The starting design is a nanobody of 126 residues set against FlgB, a flagellar basal body rod protein from Actinomycetes.

Target: MLESVTSSALISALDGLALRQRSIAENIANVNTPDYHAKRVRFEDELRAAVESGSGTVSPTVQRSLEPTRLNGNNVNLDTETLSNIDTVLRFQFASQAIGGQAASISKAIGQASA

Starting nanobody: QVQLQESGGGLVQAGGSLRLSCAASERLSSFSIMGWFRQGPGKEREFAAAIGWIIGLTYYADSVKGRFTISRDNDKNTVYLQMNSLKPDDTAVYYCAAKLRGYGGFFGGGDYKLYWGQGTQVTVSS

This is the structural model for those sequences.
């Protein structure tokens, strides 16, 4: 029962990380595209709500970056996208390696940090 | 707020070594990822190395792979960049950068803002 909600939340979070990685890749590919605005993927609030409701299903949101644009109307910040891409890849790599073996351990690792 | 302070830069001969430090004002567990960027004379700032929150997984740019090693000391809230076999092309201002985990724990990447240190100069002479 508890592990089932945890597994659903983990799978949904991996889907959110995959979407985020694809959005970052698109941002990087469009770093010089006039009038392009970077895409941001957020799913943290949705994931929290899904866990609290017992569903574990995430519907991530895609929003455009509000950072200032360059003269060509593009606001992709390559440093931000590069480090965020690496962060996303490392998180996905860890979670995907662990999902088949120790769901309980990975669930604890992906839980909220204490405020 | 979040403050990052680099140290350890300086002048070194080609083939030499330096260790850079980045001290954070918060516990390292507050960050989803920390890393180093560098900006050489007349060049765009470029990624060098990063270390993730989860078990210290690391990632390196091809240009430094095998020569640079990123590490951390959680007790000192400090990330290090050990730079060996330095070349004149490694001459740059090195910046520490970090991204907060945000709310949501492991998946808390909702804040895309990077926090930057002030930079430390590394000069590699021939």
């Amino acid at each position: 029962m508890l592990e089932s909600v945890t597994s659903s939340a983990l799978i949904s979070a991996l889907d959110g990380l995959a979407l985020r990685q694809r959005s970052i890749a698109e941002n990087i590919a469009n770093v010089n595209t006039p009038d392009y605005h970077a895409k941001r993927v957020r799913f943290e609030d949705e994931l929290r709500a899904a866990v609290e409701s017992g569903s574990g299903t995430v519907s991530p949101t895609v929003q455009r970056s509000l950072e200032p644009t360059r003269l060509n109307g593009n606001n992709v910040n390559l440093d931000t996208e590069t480090l965020s891409n690496i962060d996303t890849v490392l998180r996905f790599q860890f979670a995907s390696q662990a999902i088949g073996g120790q769901a309980a351990s990975i669930s604890k690792a992906i839980g909220q940090a204490s405020a | 707020q979040v403050q990052l302070q680099e140290s350890g830069g300086g002048l070194v001969q080609a083939g030499g070594s330096l260790r850079l430090s980045c001290a954070a004002s918060e516990r390292l567990s507050s960050f989803s990822i920390m890393g180093w960027f560098r900006q050489g004379p007349g060049k765009e700032r470029e990624f060098a190395a990063a270390i993730g929150w989860i078990i210290g997984l690391t990632y390196y740019a091809d240009s430094v792979k095998g020569r640079f090693t990123i590490s951390r000391d959680n007790d000192k809230n400090t990330v290090y960049l050990q730079m060996n076999s330095l070349k004149p092309d490694d001459t740059a201002v090195y910046y520490c950068a970090a991204k907060l985990r945000g709310y949501g724990g492991f998946f808390g990447g909702g804040d895309y803002k990077l926090y930057w240190g002030q930079g430390t100069q590394v000069t590699v002479s021939s």

Numbering runs sequentially along each chain. All structures and outcomes here come from computation, not from experiment.

The nanobody lies along the target helix spanning Asp79 to Phe94. Its Phe37, Phe47, Ile33 and Leu114 cover the nonpolar patch around target Leu83 and Ile86, while its Arg45 and Lys99 form salt bridges with target Asp79 and Asp87. Each mutant alters the baseline, the best nanobody so far.

## Tryptophan in CDR1

Binder Ile33 rests on target Leu83, Ile86 and Asp87, and binder Tyr112 contacts target Arg40 and Val41. What do I33W and Y112E do? The mutant scores far below the baseline, with no reliable pose. Tryptophan may crowd the helix, though the lost tyrosine ring could also matter.

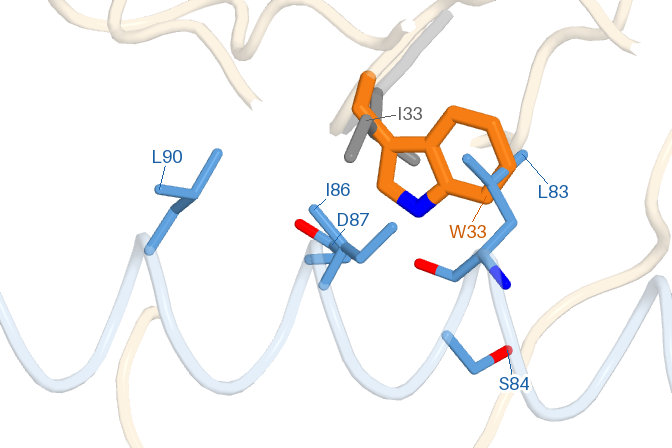
I33W on the earlier pose near target Leu83, Ile86 and Asp87, with the old side chain gray, the new one orange and target residues blue. Dashes in these pictures mark polar contacts in a single prediction; the text goes by what most predictions agree on, which may be fewer bonds.

## A ring and two glycines

Binder Gly52 grazes target Leu90, and Gly104 grazes target Glu44. Can G52S and G104N accompany I33F at the Leu83 patch? The set is predicted to be very harmful, and no placement is convincing. A rigid ring may fit poorly, or the loops may need their glycines.

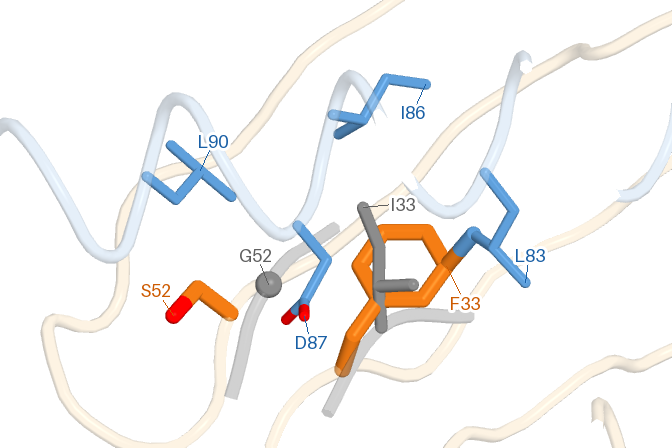
I33F and G52S near target Leu83, Ile86, Asp87 and Leu90.

## Methionine with CDR3 changes

Binder Tyr103 skims target Asp45 and Arg48, while Phe107 lies against target Ala13, Leu17 and Phe43. How do I33M, Y103D and F107Y fare? They underperform in silico. Met33 keeps isoleucine's contacts and adds target Leu90, but Tyr107 retains only Ala13, and Asp103 may be repelled by target Asp45.

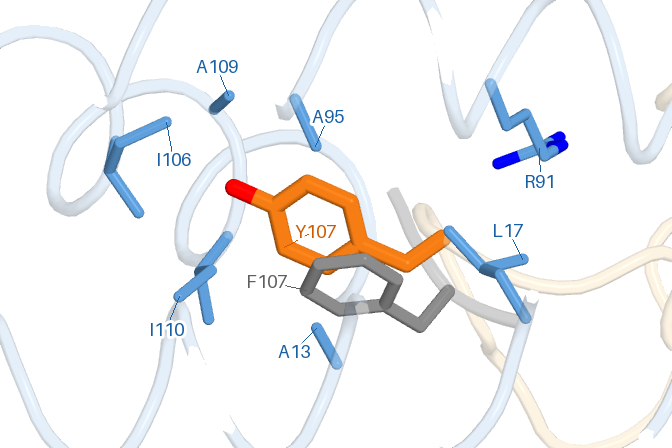
F107Y with target Ala13, Leu17, Arg91 and Ala95.

## Proline in CDR1

What if Y103D and F107Y come with I33P, replacing the isoleucine on the target helix? The result is computed to be unfavorable. The pose shifts, Tyr107 loses steady contact, and Asp103 pairs with target Arg48 while staying near Asp45. Pro33 touches only target Asp87, so lost nonpolar cover is a plausible cost.

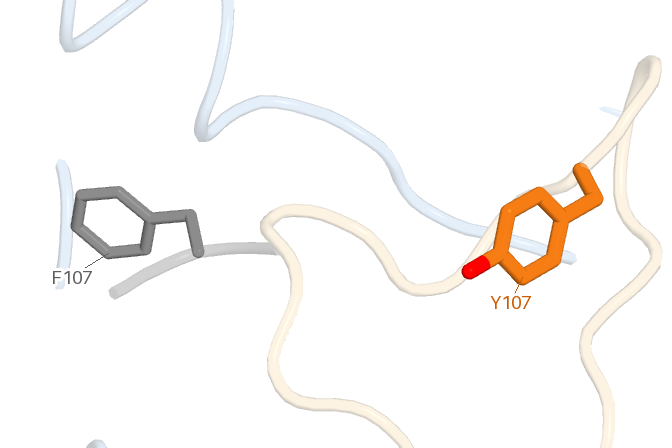
F107Y with the old binder laid onto the new pose and no target residue close enough to draw.

## Polar groups in CDR2

Binder Ala50 just reaches target Leu83 and Ile86, and Ile54 leans on target Phe94. Do A50Y and I54Q suit this surface? They are predicted to destabilize the complex. Tyr50 packs along the helix and hydrogen-bonds to target Asp87, but binder Ser32 loses its own bond there, and Gln54 finds no steady partner. The ring may be forcing the accompanying shift in pose.

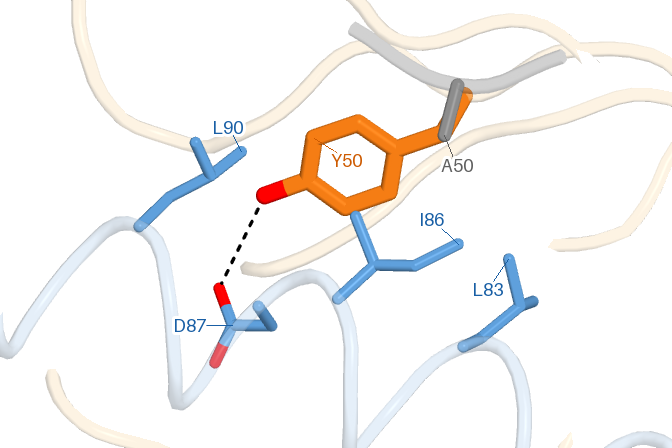
A50Y against target Leu83, Ile86, Asp87 and Leu90.

## Alanine and proline

Binder Gly109 brushes target Arg20, Glu44 and Arg91. What follows from G109P plus I33A at the Leu83 patch? The mutant scores below the baseline and has no dependable pose. Alanine may leave a gap, and proline may constrain CDR3.

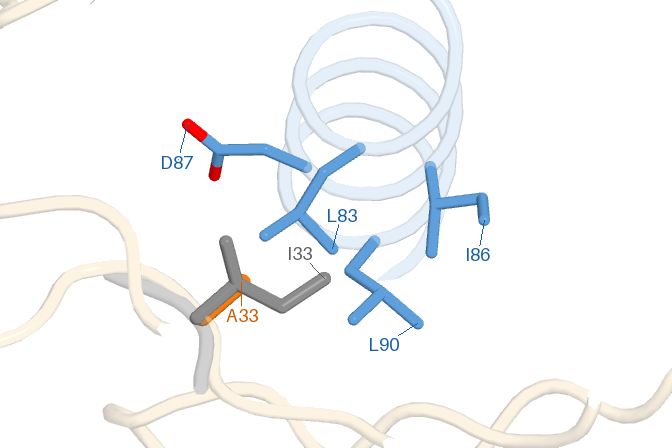
I33A near target Leu83, Ile86, Asp87 and Leu90.

## Glutamate in CDR3

Binder Phe106 packs against target Arg91 and Ala95, its backbone bonding to Arg91, and Leu57 meets target Leu90. How do F106E and L57I do alongside I33F? They are computed to be strongly unfavorable, leaving the pose uncertain. Both mutants carrying Phe33 fall far, which casts suspicion on that ring without isolating it.

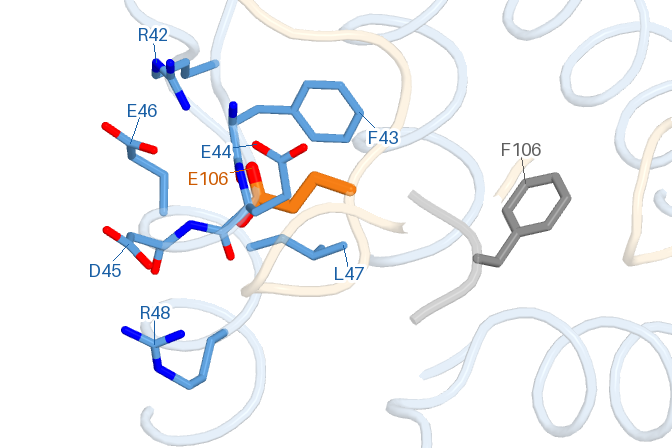
F106E on the earlier pose near target Arg42, Phe43, Glu44 and Asp45.

## Aspartate in CDR2

Suppose Y103D and F107Y instead join I54D, replacing the isoleucine on target Phe94: what happens? This mutant outperforms in silico and becomes the baseline, carrying all three changes forward. The pose shifts, Asp54 grazes target Arg91, Tyr107 grazes target Arg42, and Asp103 has no steady partner. These sparse contacts do not explain the gain, although an acid near Arg91 is chemically sensible.

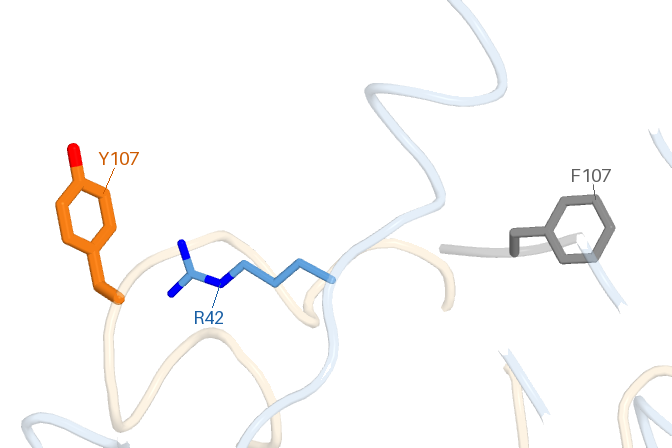
F107Y near target Arg42, with the old binder laid onto the new pose.

## Asparagine, lysine and proline

Binder Ser32 hydrogen-bonds to target Asp87, while Arg101 and Gly109 now lack steady contacts. What comes of S32N, R101K and G109P? They are predicted to be harmful. Asn32 bonds to target Arg91 instead, the pose moves, and binder Lys99 loses its salt bridge to Asp87. Neglecting that acid is a likely cost.

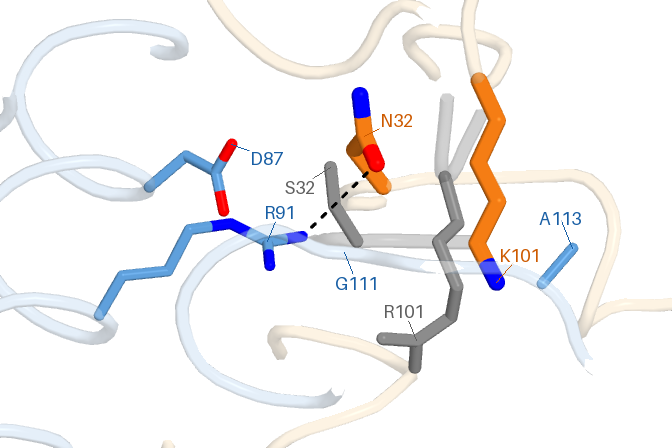
S32N and R101K with target Asp87, Arg91, Gly111 and Ala113.

## Asparagine and lysine

How do S32N and R101K fare without the proline? They also score below the baseline. The Lys99 bridge survives, suggesting that proline disturbed it, but Asn32 again trades target Asp87 for Arg91. With Lys101 making no steady contact, that trade is the likelier cause.

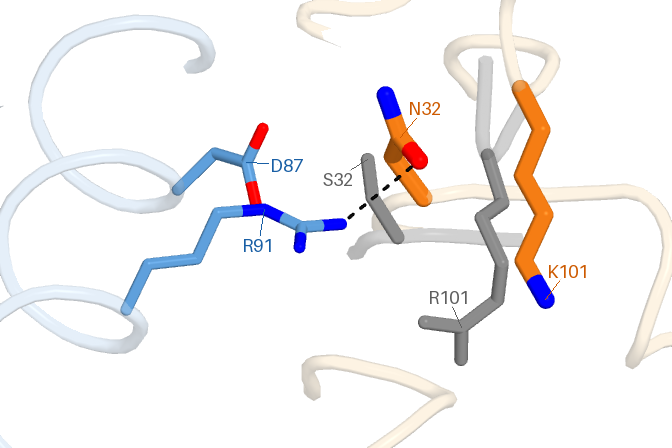
S32N and R101K with target Asp87 and Arg91.

## Longer side chains at the helix

Binder Ser32, Ile33 and Ala50 face target Leu83, Ile86 and Asp87 between them. Is there room for S32W, I33K and A50L? The set is predicted to destabilize the complex severely, and no trustworthy pose emerges. Crowding and a charge on the nonpolar patch could both contribute.

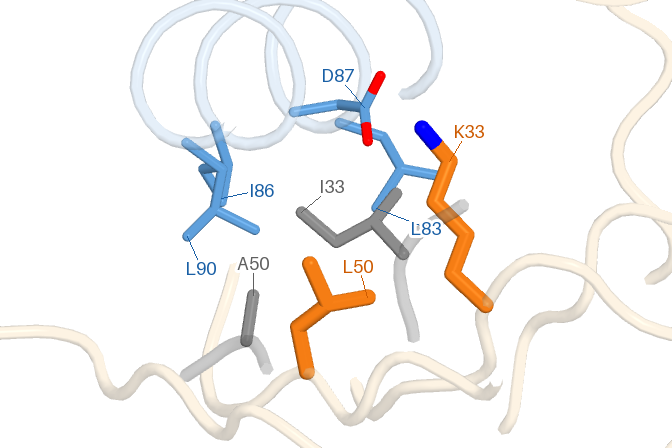
I33K and A50L near target Leu83, Ile86, Asp87 and Leu90.

## A methyl group and an arginine

Binder Gly52 lightly touches target Leu90, as Tyr107 does target Arg42. What do G52A and Y107R bring? They are computed to be favorable, and both enter the baseline. Ala52 skims target Leu90 and Arg91, while Arg107 has no steady partner. Elsewhere, target Arg91 gains a salt bridge from binder Asp54 and a hydrogen bond from the Ser32 backbone, and binder Arg101 settles on target Gly111. The benefit therefore seems indirect, and neither change can claim it alone.

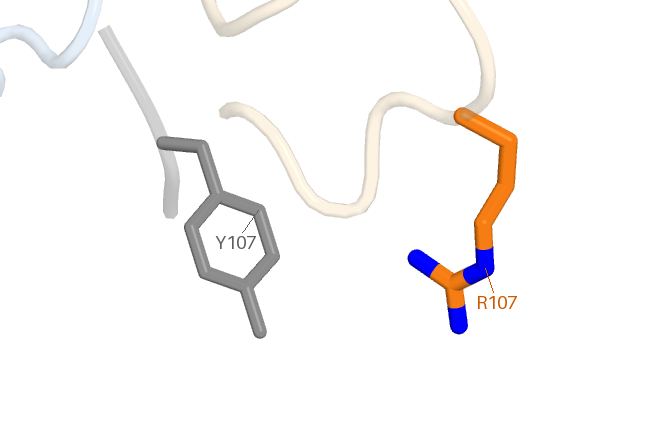
Y107R with the old binder laid onto the new pose and no target residue within drawing range.

## Histidine in CDR3

Binder Tyr112 now hydrogen-bonds to target Arg20 and lies on Arg40, while Gly110 has no steady contact. Do G110A and Y112H matter? They are predicted to be harmless but bring no gain, so the baseline stays. The Arg20 bond goes, as does binder Lys99's packing on target Ser84. His112 still covers Arg40, which may suffice.

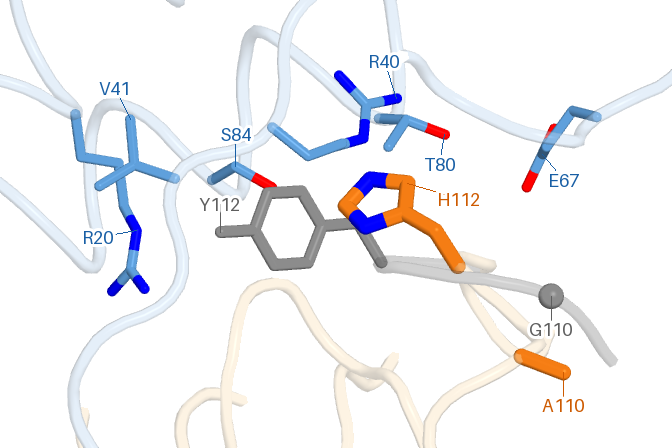
Y112H and G110A with target Arg20, Arg40, Val41 and Ser84.

## Histidine and phenylalanine

Binder Asp54 pairs with target Arg91 and touches Lys108, and Tyr112 spans target Arg20 and Arg40. What about D54H with Y112F? The mutant underperforms in silico. Phe112 keeps only Arg40, His54 has no steady partner, and the Ser32 backbone releases Arg91. Since His112 gave up Arg20 without penalty, position 54 is the likelier cause.

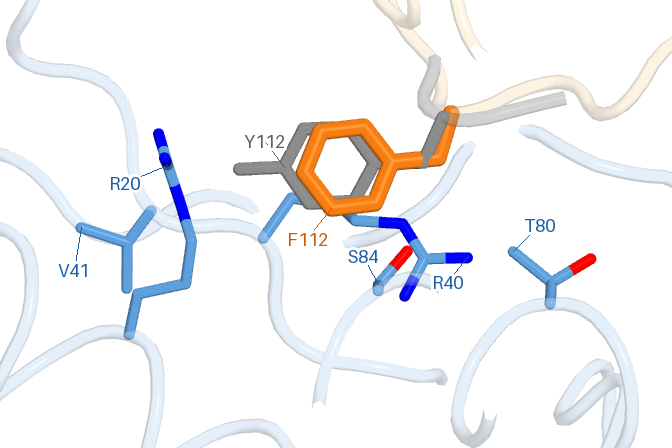
Y112F with target Arg20, Arg40 and Val41.

## Glycine in CDR2

Binder Ile55 covers target Leu90, Arg91, Phe94 and Lys108. Binder Arg101 contacts target Gly111 and Ala113, close to the like-charged Arg91. Where do I55G and R101K lead? The mutant scores level with the baseline, which stays. Gly55 only brushes Phe94, Lys101 meets target Gln112, and both the Asp54 bridge and the Ser32 backbone bond to Arg91 vanish. New packing of Ala52 on Leu90 hardly explains the tie, so those links appear dispensable here.

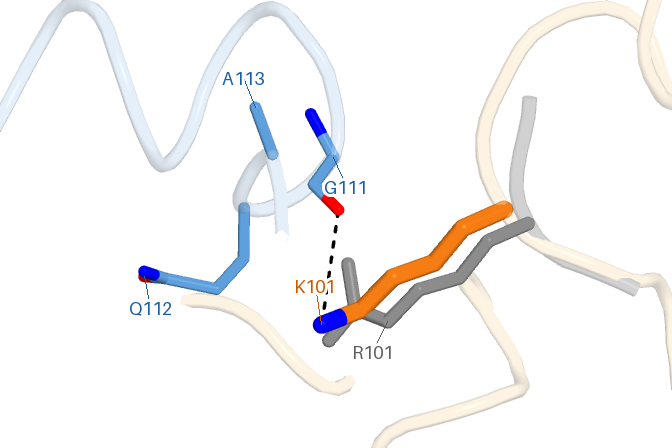
R101K with target Gly111, Gln112 and Ala113.

## Glycine and proline

Binder Ser32 bonds to target Asp87 and Arg91, and Asp54 also engages Arg91. How do S32G and D54P compare? They are computed to be unfavorable. Gly32 keeps the backbone bond but has no hydroxyl for Asp87, Pro54 only grazes Arg91, and binder Asp111 loses its bridge to target Arg40. These polar losses probably add up.

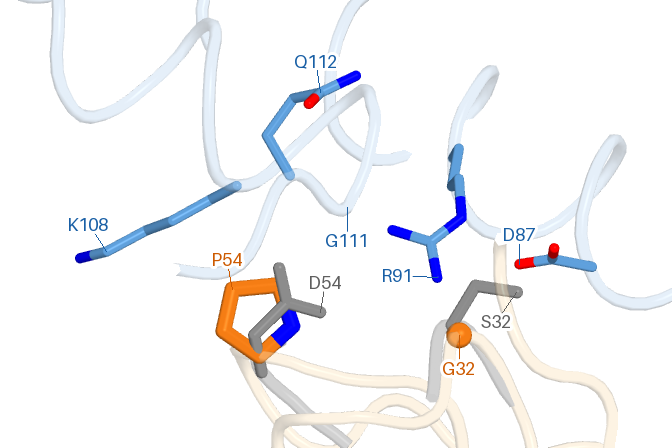
D54P and S32G with target Asp87, Arg91 and Lys108.

## Leucines and a glutamate

Binder Ile55 sits around target Leu90 and Phe94, Gly105 skims target Asp45, and Tyr112 holds target Arg20 and Arg40. What do I55L, G105L and Y112E do? The mutant scores far below the baseline. In a shifted pose, Leu55 keeps only Phe94, Leu105 finds target Leu47, and Glu112 leaves both arginines for target Ser84. Both mutants with Glu112 fall far, hinting that a ring matters more there than an opposite charge.

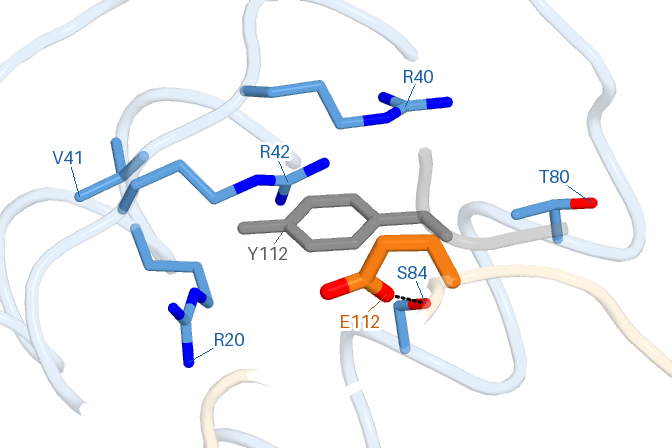
Y112E with target Arg20, Arg40 and Ser84.

## What the predictions favor

The best design carries G52A, I54D, Y103D and F107R. It far outperforms the start in silico, with moderate confidence in its interface.

Final nanobody: QVQLQESGGGLVQAGGSLRLSCAASERLSSFSIMGWFRQGPGKEREFAAAIAWDIGLTYYADSVKGRFTISRDNDKNTVYLQMNSLKPDDTAVYYCAAKLRGDGGFRGGGDYKLYWGQGTQVTVSS

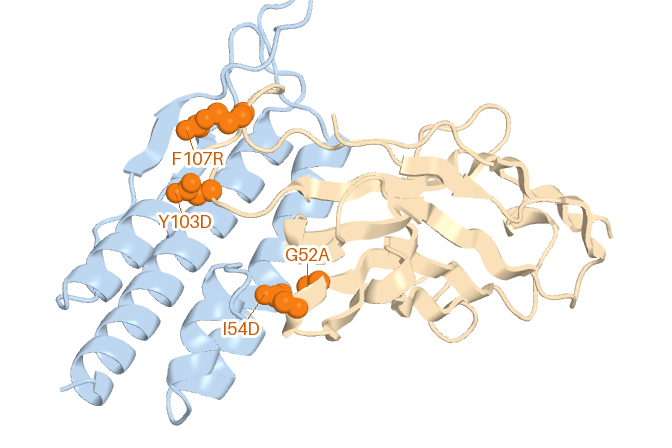
The final complex, with the target pale blue, the binder pale orange and side chains that differ from the start as orange spheres.

The predictions favor nonpolar cover for target Leu83, Ile86 and Leu90, from binder Ile33, Phe37, Phe47, Leu57 and Leu114. Around it, they favor Arg45 against target Asp79, and Lys99 with a small hydroxyl at position 32 against target Asp87. A ring at binder position 112 suits target Arg40. An acid at position 54 suits target Arg91, though its salt bridge is not indispensable.

The predictions argue against replacing Ile33 or Ser32, enlarging Ala50, or placing proline at 109 or glutamate at 112. Every such mutant scores lower, but each carries other changes too, so these cautions remain inferences.